Engineer: A phenylalanine ends the target's chain and lies within the binding site. The target is a bacterial oxidoreductase FAD/NAD(P)-binding domain-containing protein, and the design is an 87-residue minibinder.

Target sequence: MTAGLPFLFVASGTGISPFHSFVKQYEGLDYQVLHGVRLAEESYEREEYESGRYIACTSQDEKGDFHGRVTDYLIANPVNSDTLCYLCGNCDMIHDVFDILEKQGVKSENILTEVYF

Starting binder: NSNFRLPPFAGELAFYLILNGPSMSEAELDREIARLYDAKVAEAEARIDAEPSLSDEEKRGWKRAFRQHLREVAAQTRRLVLELAAQ

The predicted pose of the binder on its target:
Amino acid sequence: MTAGLPFLFVASGTGISPFHSFVKQYEGLDYQVLHGVRLAEESYEREEYESGRYIACTSQDEKGDFHGRVTDYLIANPVNSDTLCYLCGNCDMIHDVFDILEKQGVKSENILTEVYF
Amino acid sequence: NSNFRLPPFAGELAFYLILNGPSMSEAELDREIARLYDAKVAEAEARIDAEPSLSDEEKRGWKRAFRQHLREVAAQTRRLVLELAAQ
Repeated sequence: MTAGLPFLFVASGTGISPFHSFVKQYEGLDYQVLHGVRLAEESYEREEYESGRYIACTSQDEKGDFHGRVTDYLIANPVNSDTLCYLCGNCDMIHDVFDILEKQGVKSENILTEVYF
Repeated sequence: NSNFRLPPFAGELAFYLILNGPSMSEAELDREIARLYDAKVAEAEARIDAEPSLSDEEKRGWKRAFRQHLREVAAQTRRLVLELAAQ
């Protein structure tokens, strides 16, 4: 039994790869993906996610779902403190997103990170 | 070499445990954590050993860093799973 808590996946660049695998392996998962890329065309795998569960944050393009970085999106769209968060990508993004989520009330125990070794 | 990367083994362990662990007894959970930890370490260390761009010293560093990270994620996930089971 899952706890029914929503998942937030925050990725930069190629850090999206684990989330694609996870959502395909676990059908019915309650998730939202925030994917930080430079340009909208870098979001090749959008159609692999359920409608409405993937947001491309495009920092150098206005053609994505949200113009800005994933950090800008999260400041504008706070998450519930019960959200289970998984962050994957470059270290600066992970550090900044972690701080934002904690300020929004997400417990540090609920924030999992995968820094690429 | 900044191009060498491991698969997301810590995430794989965490996701499995978060989704399946709350229905386990604490003893079952600890057995599953130990099994997954050992399996992911074995897979990661095999990939590290096979990477030609890493010196022997770098391989040792990668193994230490990965084991520590996986241990931390496993401990964090265990606490989360027990909290979820208590709801």

How much of what follows is experimental?

Analyst: None of it, since every structure and binding outcome is computed rather than measured. Each step substitutes binder residues in the baseline, the best design so far, and is compared with it.

Engineer: The first step combines Phe9Arg and Phe15Tyr. The binder's loop residue Phe9 grazes target Glu114, while Phe15, in helix 1, rests against target Phe7, Phe9, Phe22, Tyr26 and Tyr86. What happens?

Analyst: Predicted affinity decreases sharply, and the variant cannot be placed reliably on the target. A hydroxyl may be costly to bury among those aromatic rings, but the new arginine could also be responsible.

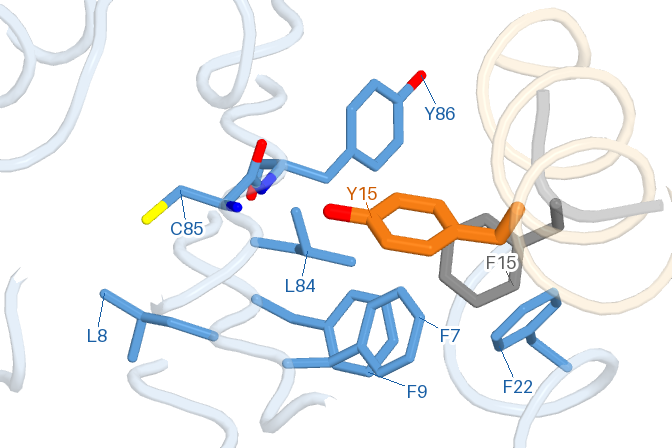
Phe15Tyr near target Phe7, Phe9, Phe22 and Tyr86, with the old side chain gray, the new one orange and target residues blue. The close-ups each come from a single predicted structure, whose polar contacts are dashed; the text counts only contacts that most of the models share.

Engineer: What about Glu12Leu with Thr77Leu? Glu12, in helix 1, only brushes target Phe22, and Thr77, in helix 3, brushes target Leu112.

Analyst: The pair is predicted to destabilize the complex. The binding mode becomes uncertain, leaving no dependable contacts to explain why.

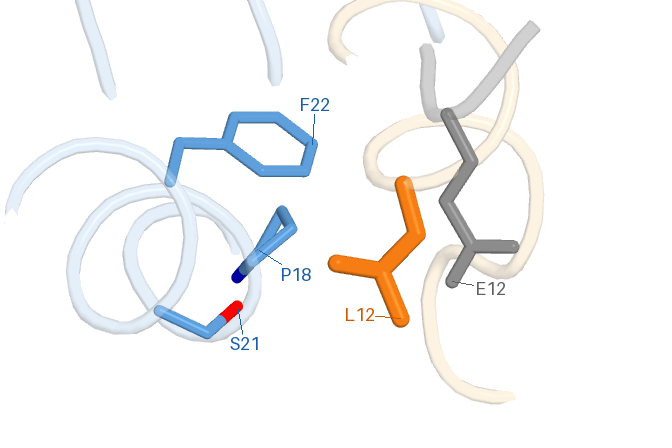
Glu12Leu beside target Pro18, Ser21 and Phe22.

Engineer: Take Ala10Asn and Ala14Trp, both in helix 1. The alanines make slight contact with target Glu114 and Leu112, respectively.

Analyst: Predicted affinity increases, and this becomes the baseline. Trp14 spreads across the target's strand residues Phe7, Leu84, Cys85, Tyr86 and Leu112, while Asn10 hydrogen-bonds to Glu114. Binder Val73 and Leu80 gain contacts, and Gln76 loses some. The indole plausibly covers hydrophobic surface that alanine cannot reach, though this step does not separate the two substitutions.

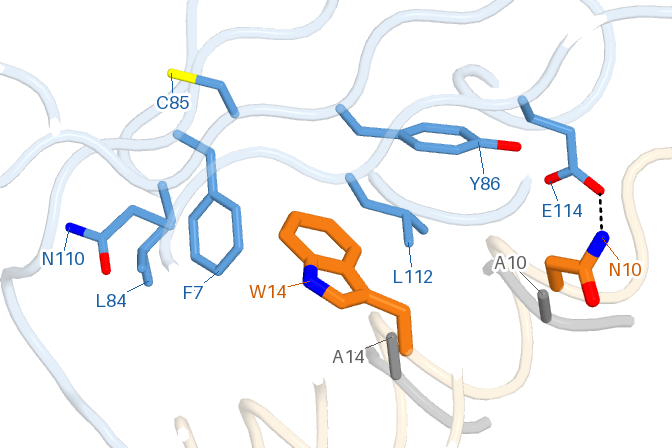
Ala14Trp and Ala10Asn with target Phe7, Leu84, Tyr86, Leu112 and Glu114.

Engineer: How does Phe15His fare alone? Binder Phe15 now lies against target Phe7, Phe9, Phe22, Tyr26 and Leu29.

Analyst: It is predicted to destabilize the complex severely, and no trustworthy pose emerges. Histidine keeps a flat ring but brings polar nitrogens, which this greasy patch probably cannot compensate for taking out of water.

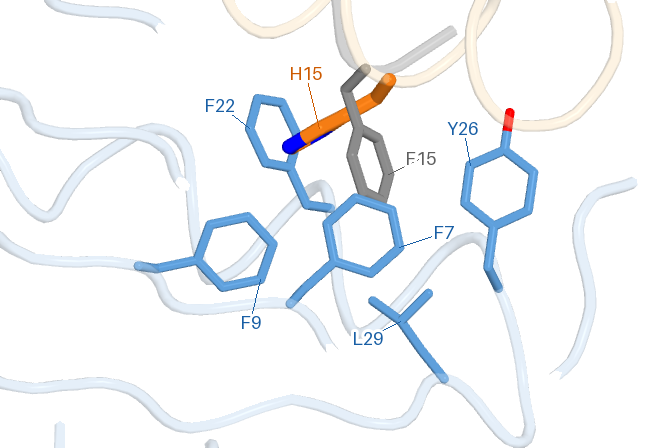
Phe15His, laid onto the earlier design's pose, among target Phe7, Phe9, Phe22, Tyr26 and Leu29.

Engineer: Consider Leu6Ala with Gly11Ser. Leu6, in the binder's loop, skims target Tyr116, and the backbone of Gly11, in helix 1, hydrogen-bonds to target Glu114.

Analyst: Predicted affinity decreases. Ala6 has no lasting contact, and Ser11 meets target Phe22 and Tyr86, with a backbone hydrogen bond to Tyr86 instead of Glu114. Binder Pro8, Trp14 and Trp62 each lose a contact. Even a small side chain at 11 may shift the helix, although the shortened residue 6 could contribute.

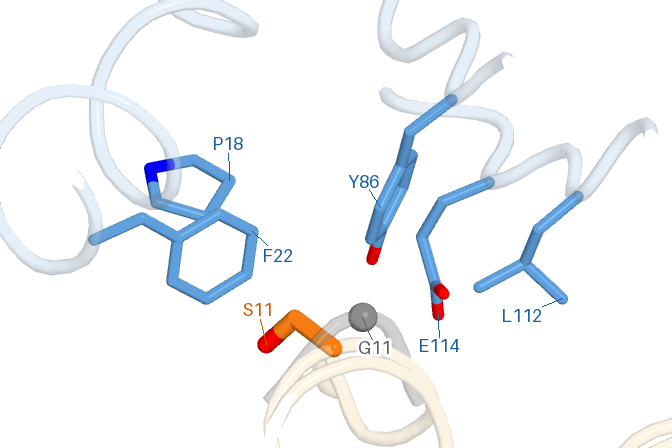
Gly11Ser with target Pro18, Phe22, Tyr86 and Glu114.

Engineer: And Leu6Tyr with Trp62Phe? Leu6 has that light contact with target Tyr116, and Trp62, in helix 3, leans on the target's terminal Phe117.

Analyst: Predicted affinity is essentially unchanged, so the baseline stays. Neither new ring engages the target consistently, while binder Arg5 gains a hydrogen bond to the Phe117 backbone. The Trp62 contact appears dispensable.

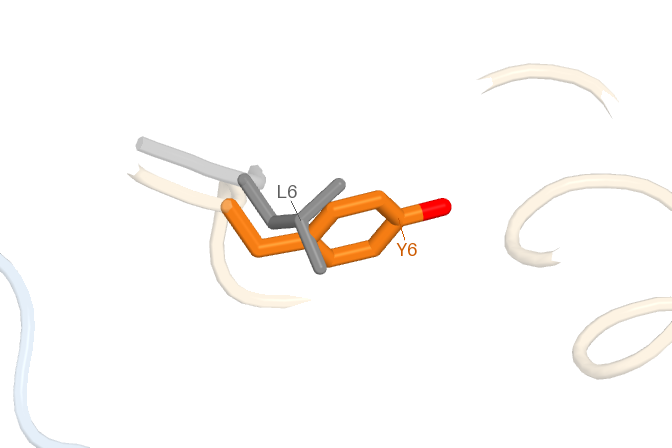
Leu6Tyr, with no target residue close enough to be drawn.

Engineer: His69Arg changes helix 3, where the histidine now just reaches target Thr113. What does that do?

Analyst: This substitution is predicted to stabilize the complex greatly, and it joins the baseline. Arg69 hydrogen-bonds to both the backbone and the side chain of Thr113. Its length and its guanidinium donors likely let it engage oxygens on this strand that histidine cannot reach well.

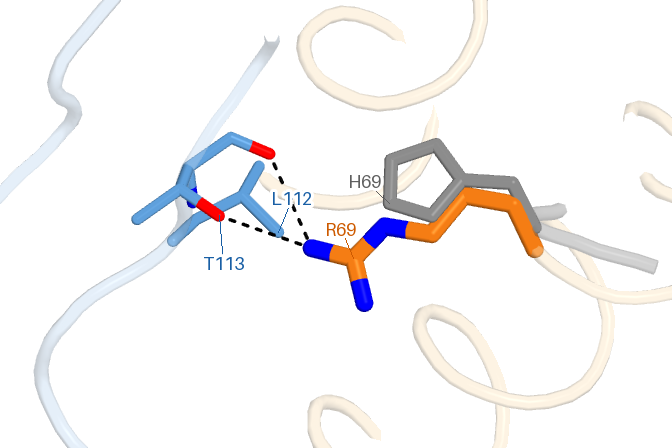
His69Arg beside target Leu112 and Thr113.

Engineer: What about Ile18Val? Ile18, in helix 1, sits against target Phe7.

Analyst: Predicted affinity hardly moves, and isoleucine stays. Valine preserves the Phe7 contact, so a smaller branched hydrophobic side chain seems sufficient.

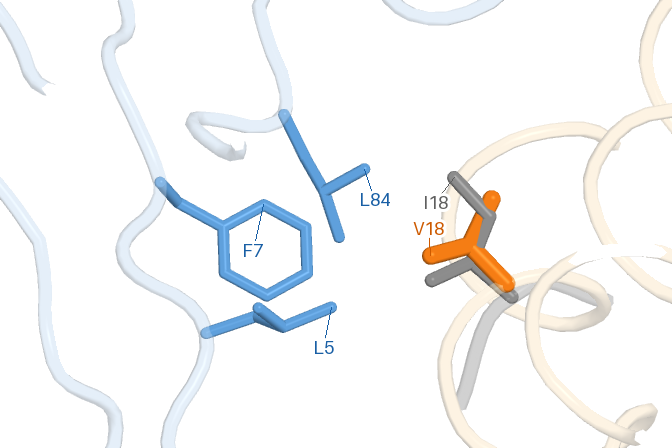
Ile18Val near target Leu5, Phe7 and Leu84.

Engineer: Another step pairs Leu19Tyr with Leu80Lys. Leu19, in helix 1, contacts target Phe7 and Tyr26, and Leu80, in helix 3, contacts target Leu84 and Asn110.

Analyst: The complex is predicted to be about as stable as before, so neither is kept. Tyr19 meets Tyr26 and Leu29, while Lys80 retains Leu84 and hydrogen-bonds to Asn110. The salt bridges from binder Arg79 to target Glu109 and from binder Glu83 to target Lys107 both disappear. Either they contribute little or the new contacts offset them.

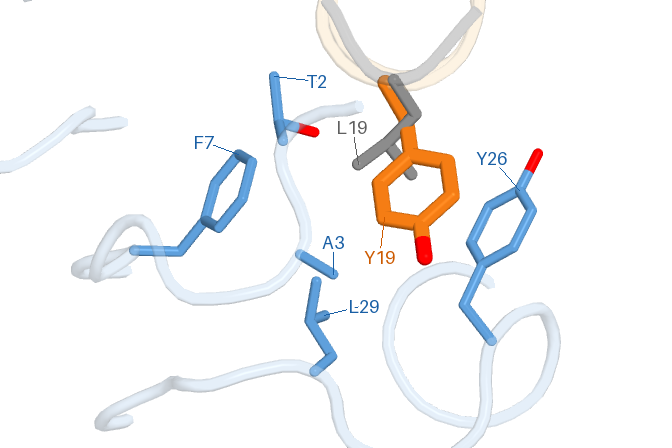
Leu19Tyr with target Phe7, Tyr26 and Leu29.

Engineer: Suppose Asn10Ala comes with Trp14Ser. Binder Asn10 hydrogen-bonds to target Glu114, and Trp14 covers target Phe7, Leu84, Cys85, Tyr86 and Leu112.

Analyst: There is a large decrease in predicted affinity. Ala10 still bonds to Glu114 through its backbone, but Ser14 only grazes Leu112, and binder Val73 loses that same partner. Scattered new contacts elsewhere do not compensate. Uncovering the hydrophobic strands is the likelier cause.

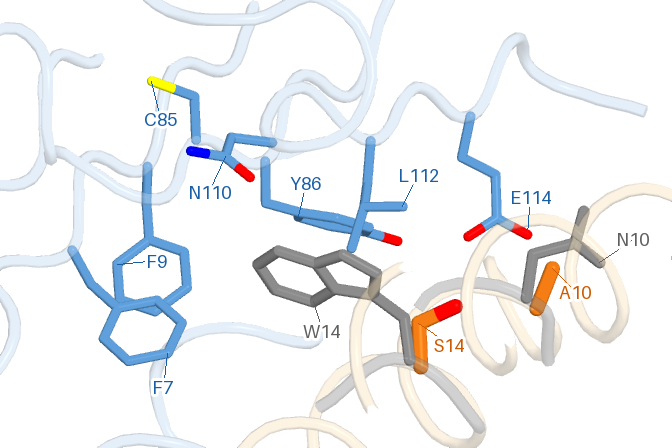
Trp14Ser and Asn10Ala with target Phe7, Tyr86, Leu112 and Glu114.

Engineer: What does Leu19Asn do by itself, given the leucine's contacts with target Phe7 and Tyr26?

Analyst: It leaves predicted affinity about level and is not adopted. Asn19 keeps Tyr26 but loses Phe7, and binder Phe15 picks up target Gln25. Position 19 probably lies at the rim of the patch, where a polar group can still reach water.

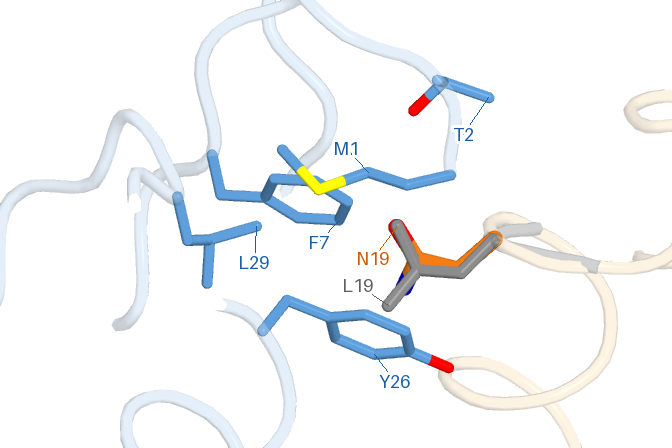
Leu19Asn near target Thr2, Phe7, Tyr26 and Leu29.

Engineer: And Leu19Phe with Gln76Glu? Leu19 has those same partners, while Gln76, in helix 3, hydrogen-bonds to the backbone of target Glu109 and Ile111.

Analyst: Together they are predicted to destabilize the complex. Phe19 contacts Tyr26 and Leu29, much as tyrosine does, but Glu76 holds no stable contact. Binder Arg79 loses its salt bridge, and binder Glu83 ends up near the like-charged Glu109. I suspect position 76, since glutamate lacks the amide's hydrogen-bond donor and adds negative charge beside an acidic residue.

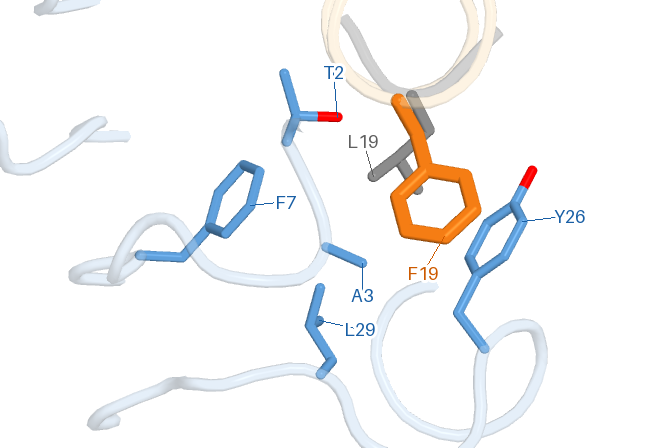
Leu19Phe with target Phe7, Tyr26 and Leu29.

Engineer: Arg5Lys is in the binder's loop, where arginine hydrogen-bonds to target Thr14 and lies against target Tyr116. Does it matter?

Analyst: No appreciable change in affinity is predicted, and arginine remains. Lys5 moves to target Phe117, touching it and bonding to its backbone. Either long, positive side chain seems able to find a partner here.

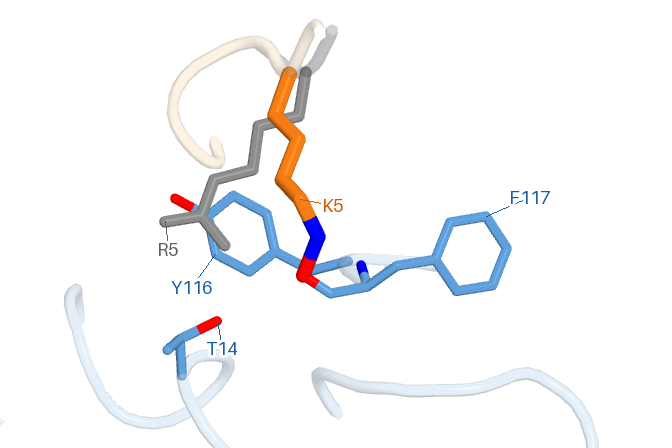
Arg5Lys near target Thr14, Tyr116 and Phe117.

Engineer: Now Phe15Tyr comes with Glu83His. Binder Phe15 contacts target Phe7, Phe22, Tyr26 and Leu29, and Glu83, in helix 3, forms a salt bridge with target Lys107.

Analyst: Predicted affinity decreases steeply. Tyr15 retains only Phe22, and His83 merely brushes target Asn110. The binder also loses Arg5's contact with Tyr116 and Arg79's salt bridge. Both bridges vanish in the Leu19Tyr and Leu80Lys variant without a net penalty, so polarity at 15 is the stronger suspect, consistent with Phe15His.

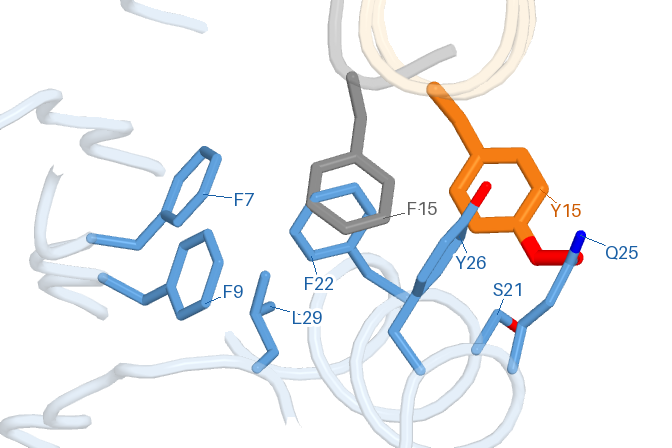
Phe15Tyr among target Phe7, Phe22, Tyr26 and Leu29.

Engineer: What of Glu12Gln with Ile18Val? In the binder, Glu12 skims target Phe22 and Ile18 rests on target Phe7.

Analyst: Predicted affinity holds roughly steady, as does the baseline. Gln12 stays marginal, and Val18 keeps Phe7 while adding a backbone hydrogen bond to target Thr2. The charge at 12 appears to matter little.

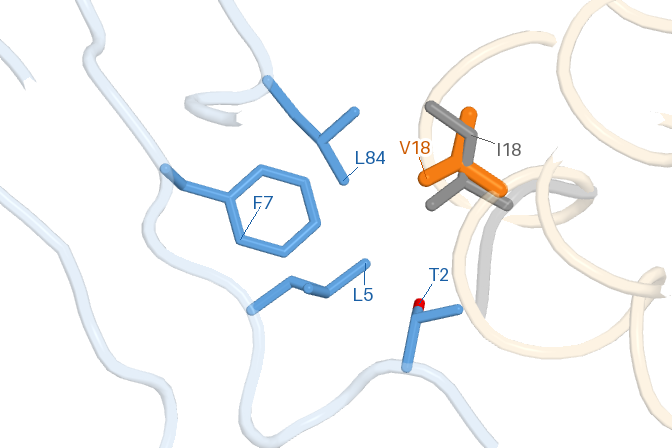
Ile18Val with target Thr2, Leu5, Phe7 and Leu84.

Engineer: Take Trp14Phe with Leu19Ile. Binder Trp14 spans the target's strands from Phe7 to Leu112, and Leu19 touches target Phe7 and Tyr26.

Analyst: These are predicted to destabilize the complex strongly. Phe14 keeps only Leu112, while Ile19 meets target Phe22 and Tyr26. Binder Arg79 loses its bridge, and Glu83 again approaches target Glu109. Given the tolerance at 19, the smaller ring is the probable cause, suggesting that this surface needs the breadth of an indole.

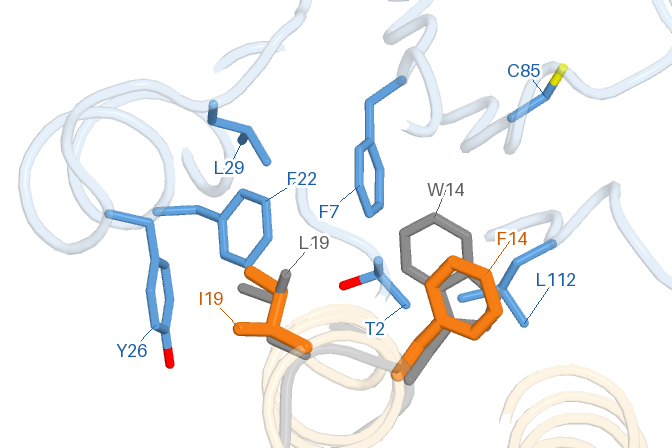
Trp14Phe and Leu19Ile with target Phe7, Phe22, Tyr26 and Leu112.

Engineer: How about Gln76Tyr and Arg79Glu in helix 3? Gln76 bonds to the backbone of target Glu109 and Ile111, and Arg79 pairs with the charge of Glu109.

Analyst: Predicted affinity decreases. Tyr76 bonds to the backbone of target Ser108 and Glu109 but misses Ile111. Glu79 finds no regular partner, and binder Leu80 loses target Asn110. Placing an acid near Glu109 may be unfavorable, though the bulkier residue 76 could share the blame.

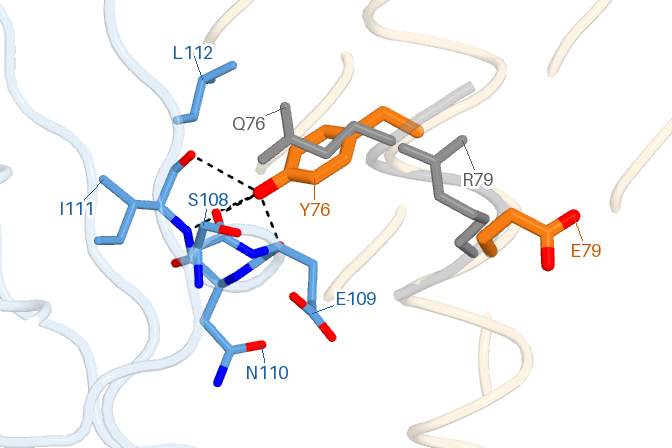
Gln76Tyr and Arg79Glu beside target Ser108, Glu109, Asn110 and Ile111.

Engineer: What about Asn10Ala with Phe15Leu? Binder Asn10 hydrogen-bonds to target Glu114, and Phe15 sits against target Phe7, Phe22, Tyr26 and Leu29.

Analyst: The combination is predicted to stabilize the complex and becomes the baseline. Leu15 keeps all those partners, and Ala10 bonds to Glu114 through its backbone. Binder Phe9 adds its own backbone bond to Glu114, Pro8 reaches target Cys88, and Ile18 reaches target Leu84. A compact, nonpolar leucine may let the helix settle closer, but neither substitution can be credited alone. Asparagine at 10 appears unnecessary, which points to Trp14 as the source of their earlier joint gain.

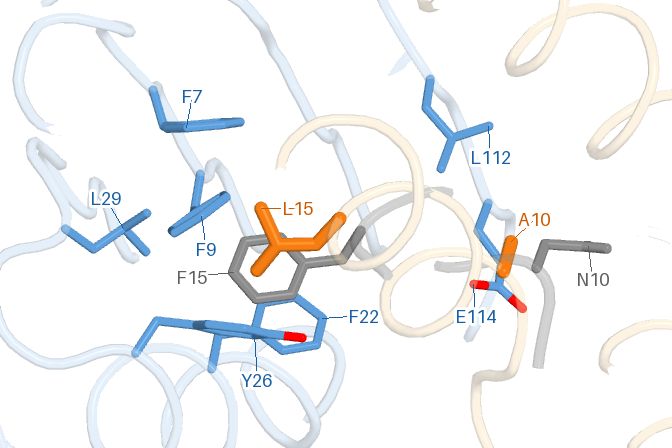
Phe15Leu and Asn10Ala with target Phe7, Phe22, Tyr26, Leu29 and Glu114.

Engineer: Which design is best overall?

Analyst: That one, which carries Ala14Trp, Phe15Leu and His69Arg relative to the start. Its predicted affinity is far higher, and its interface is modelled with confidence.

Final binder: NSNFRLPPFAGELWLYLILNGPSMSEAELDREIARLYDAKVAEAEARIDAEPSLSDEEKRGWKRAFRQRLREVAAQTRRLVLELAAQ

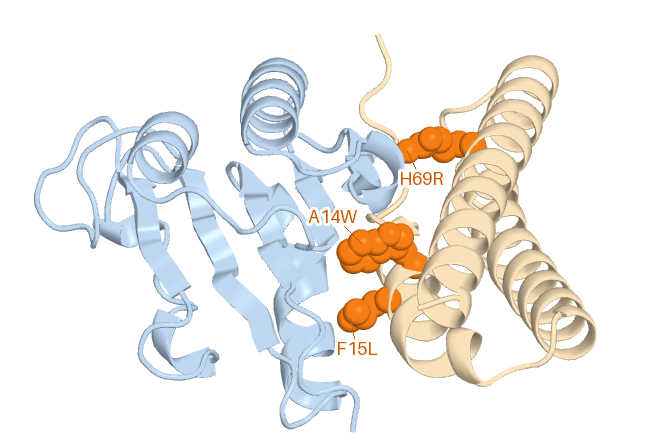
The whole final complex, with the target pale blue, the binder pale orange and side chains that differ from the start as orange spheres.

Engineer: So what does this target want from a binder?

Analyst: The predictions favor a hydrophobic face on helix 1 backed by hydrogen bonds from helix 3. Binder position 14 does best with tryptophan, covering target Phe7, Leu84, Cys85, Tyr86 and Leu112. Position 15 needs a nonpolar side chain, leucine in the best design, against target Phe7, Phe22, Tyr26 and Leu29. Arginine at 69, bonding to target Thr113, gives the clearest gain from a single substitution.

Around those, they favor glutamine at 76 for the target backbone at Glu109 and Ile111, and keeping glycine at 11, beside the binder backbone that bonds to target Glu114. Binder positions 5, 18, 19 and 62 tolerate some variation. The predictions argue against smaller residues at 14, polar rings at 15 and, more tentatively, acids at 76 or 79 facing target Glu109.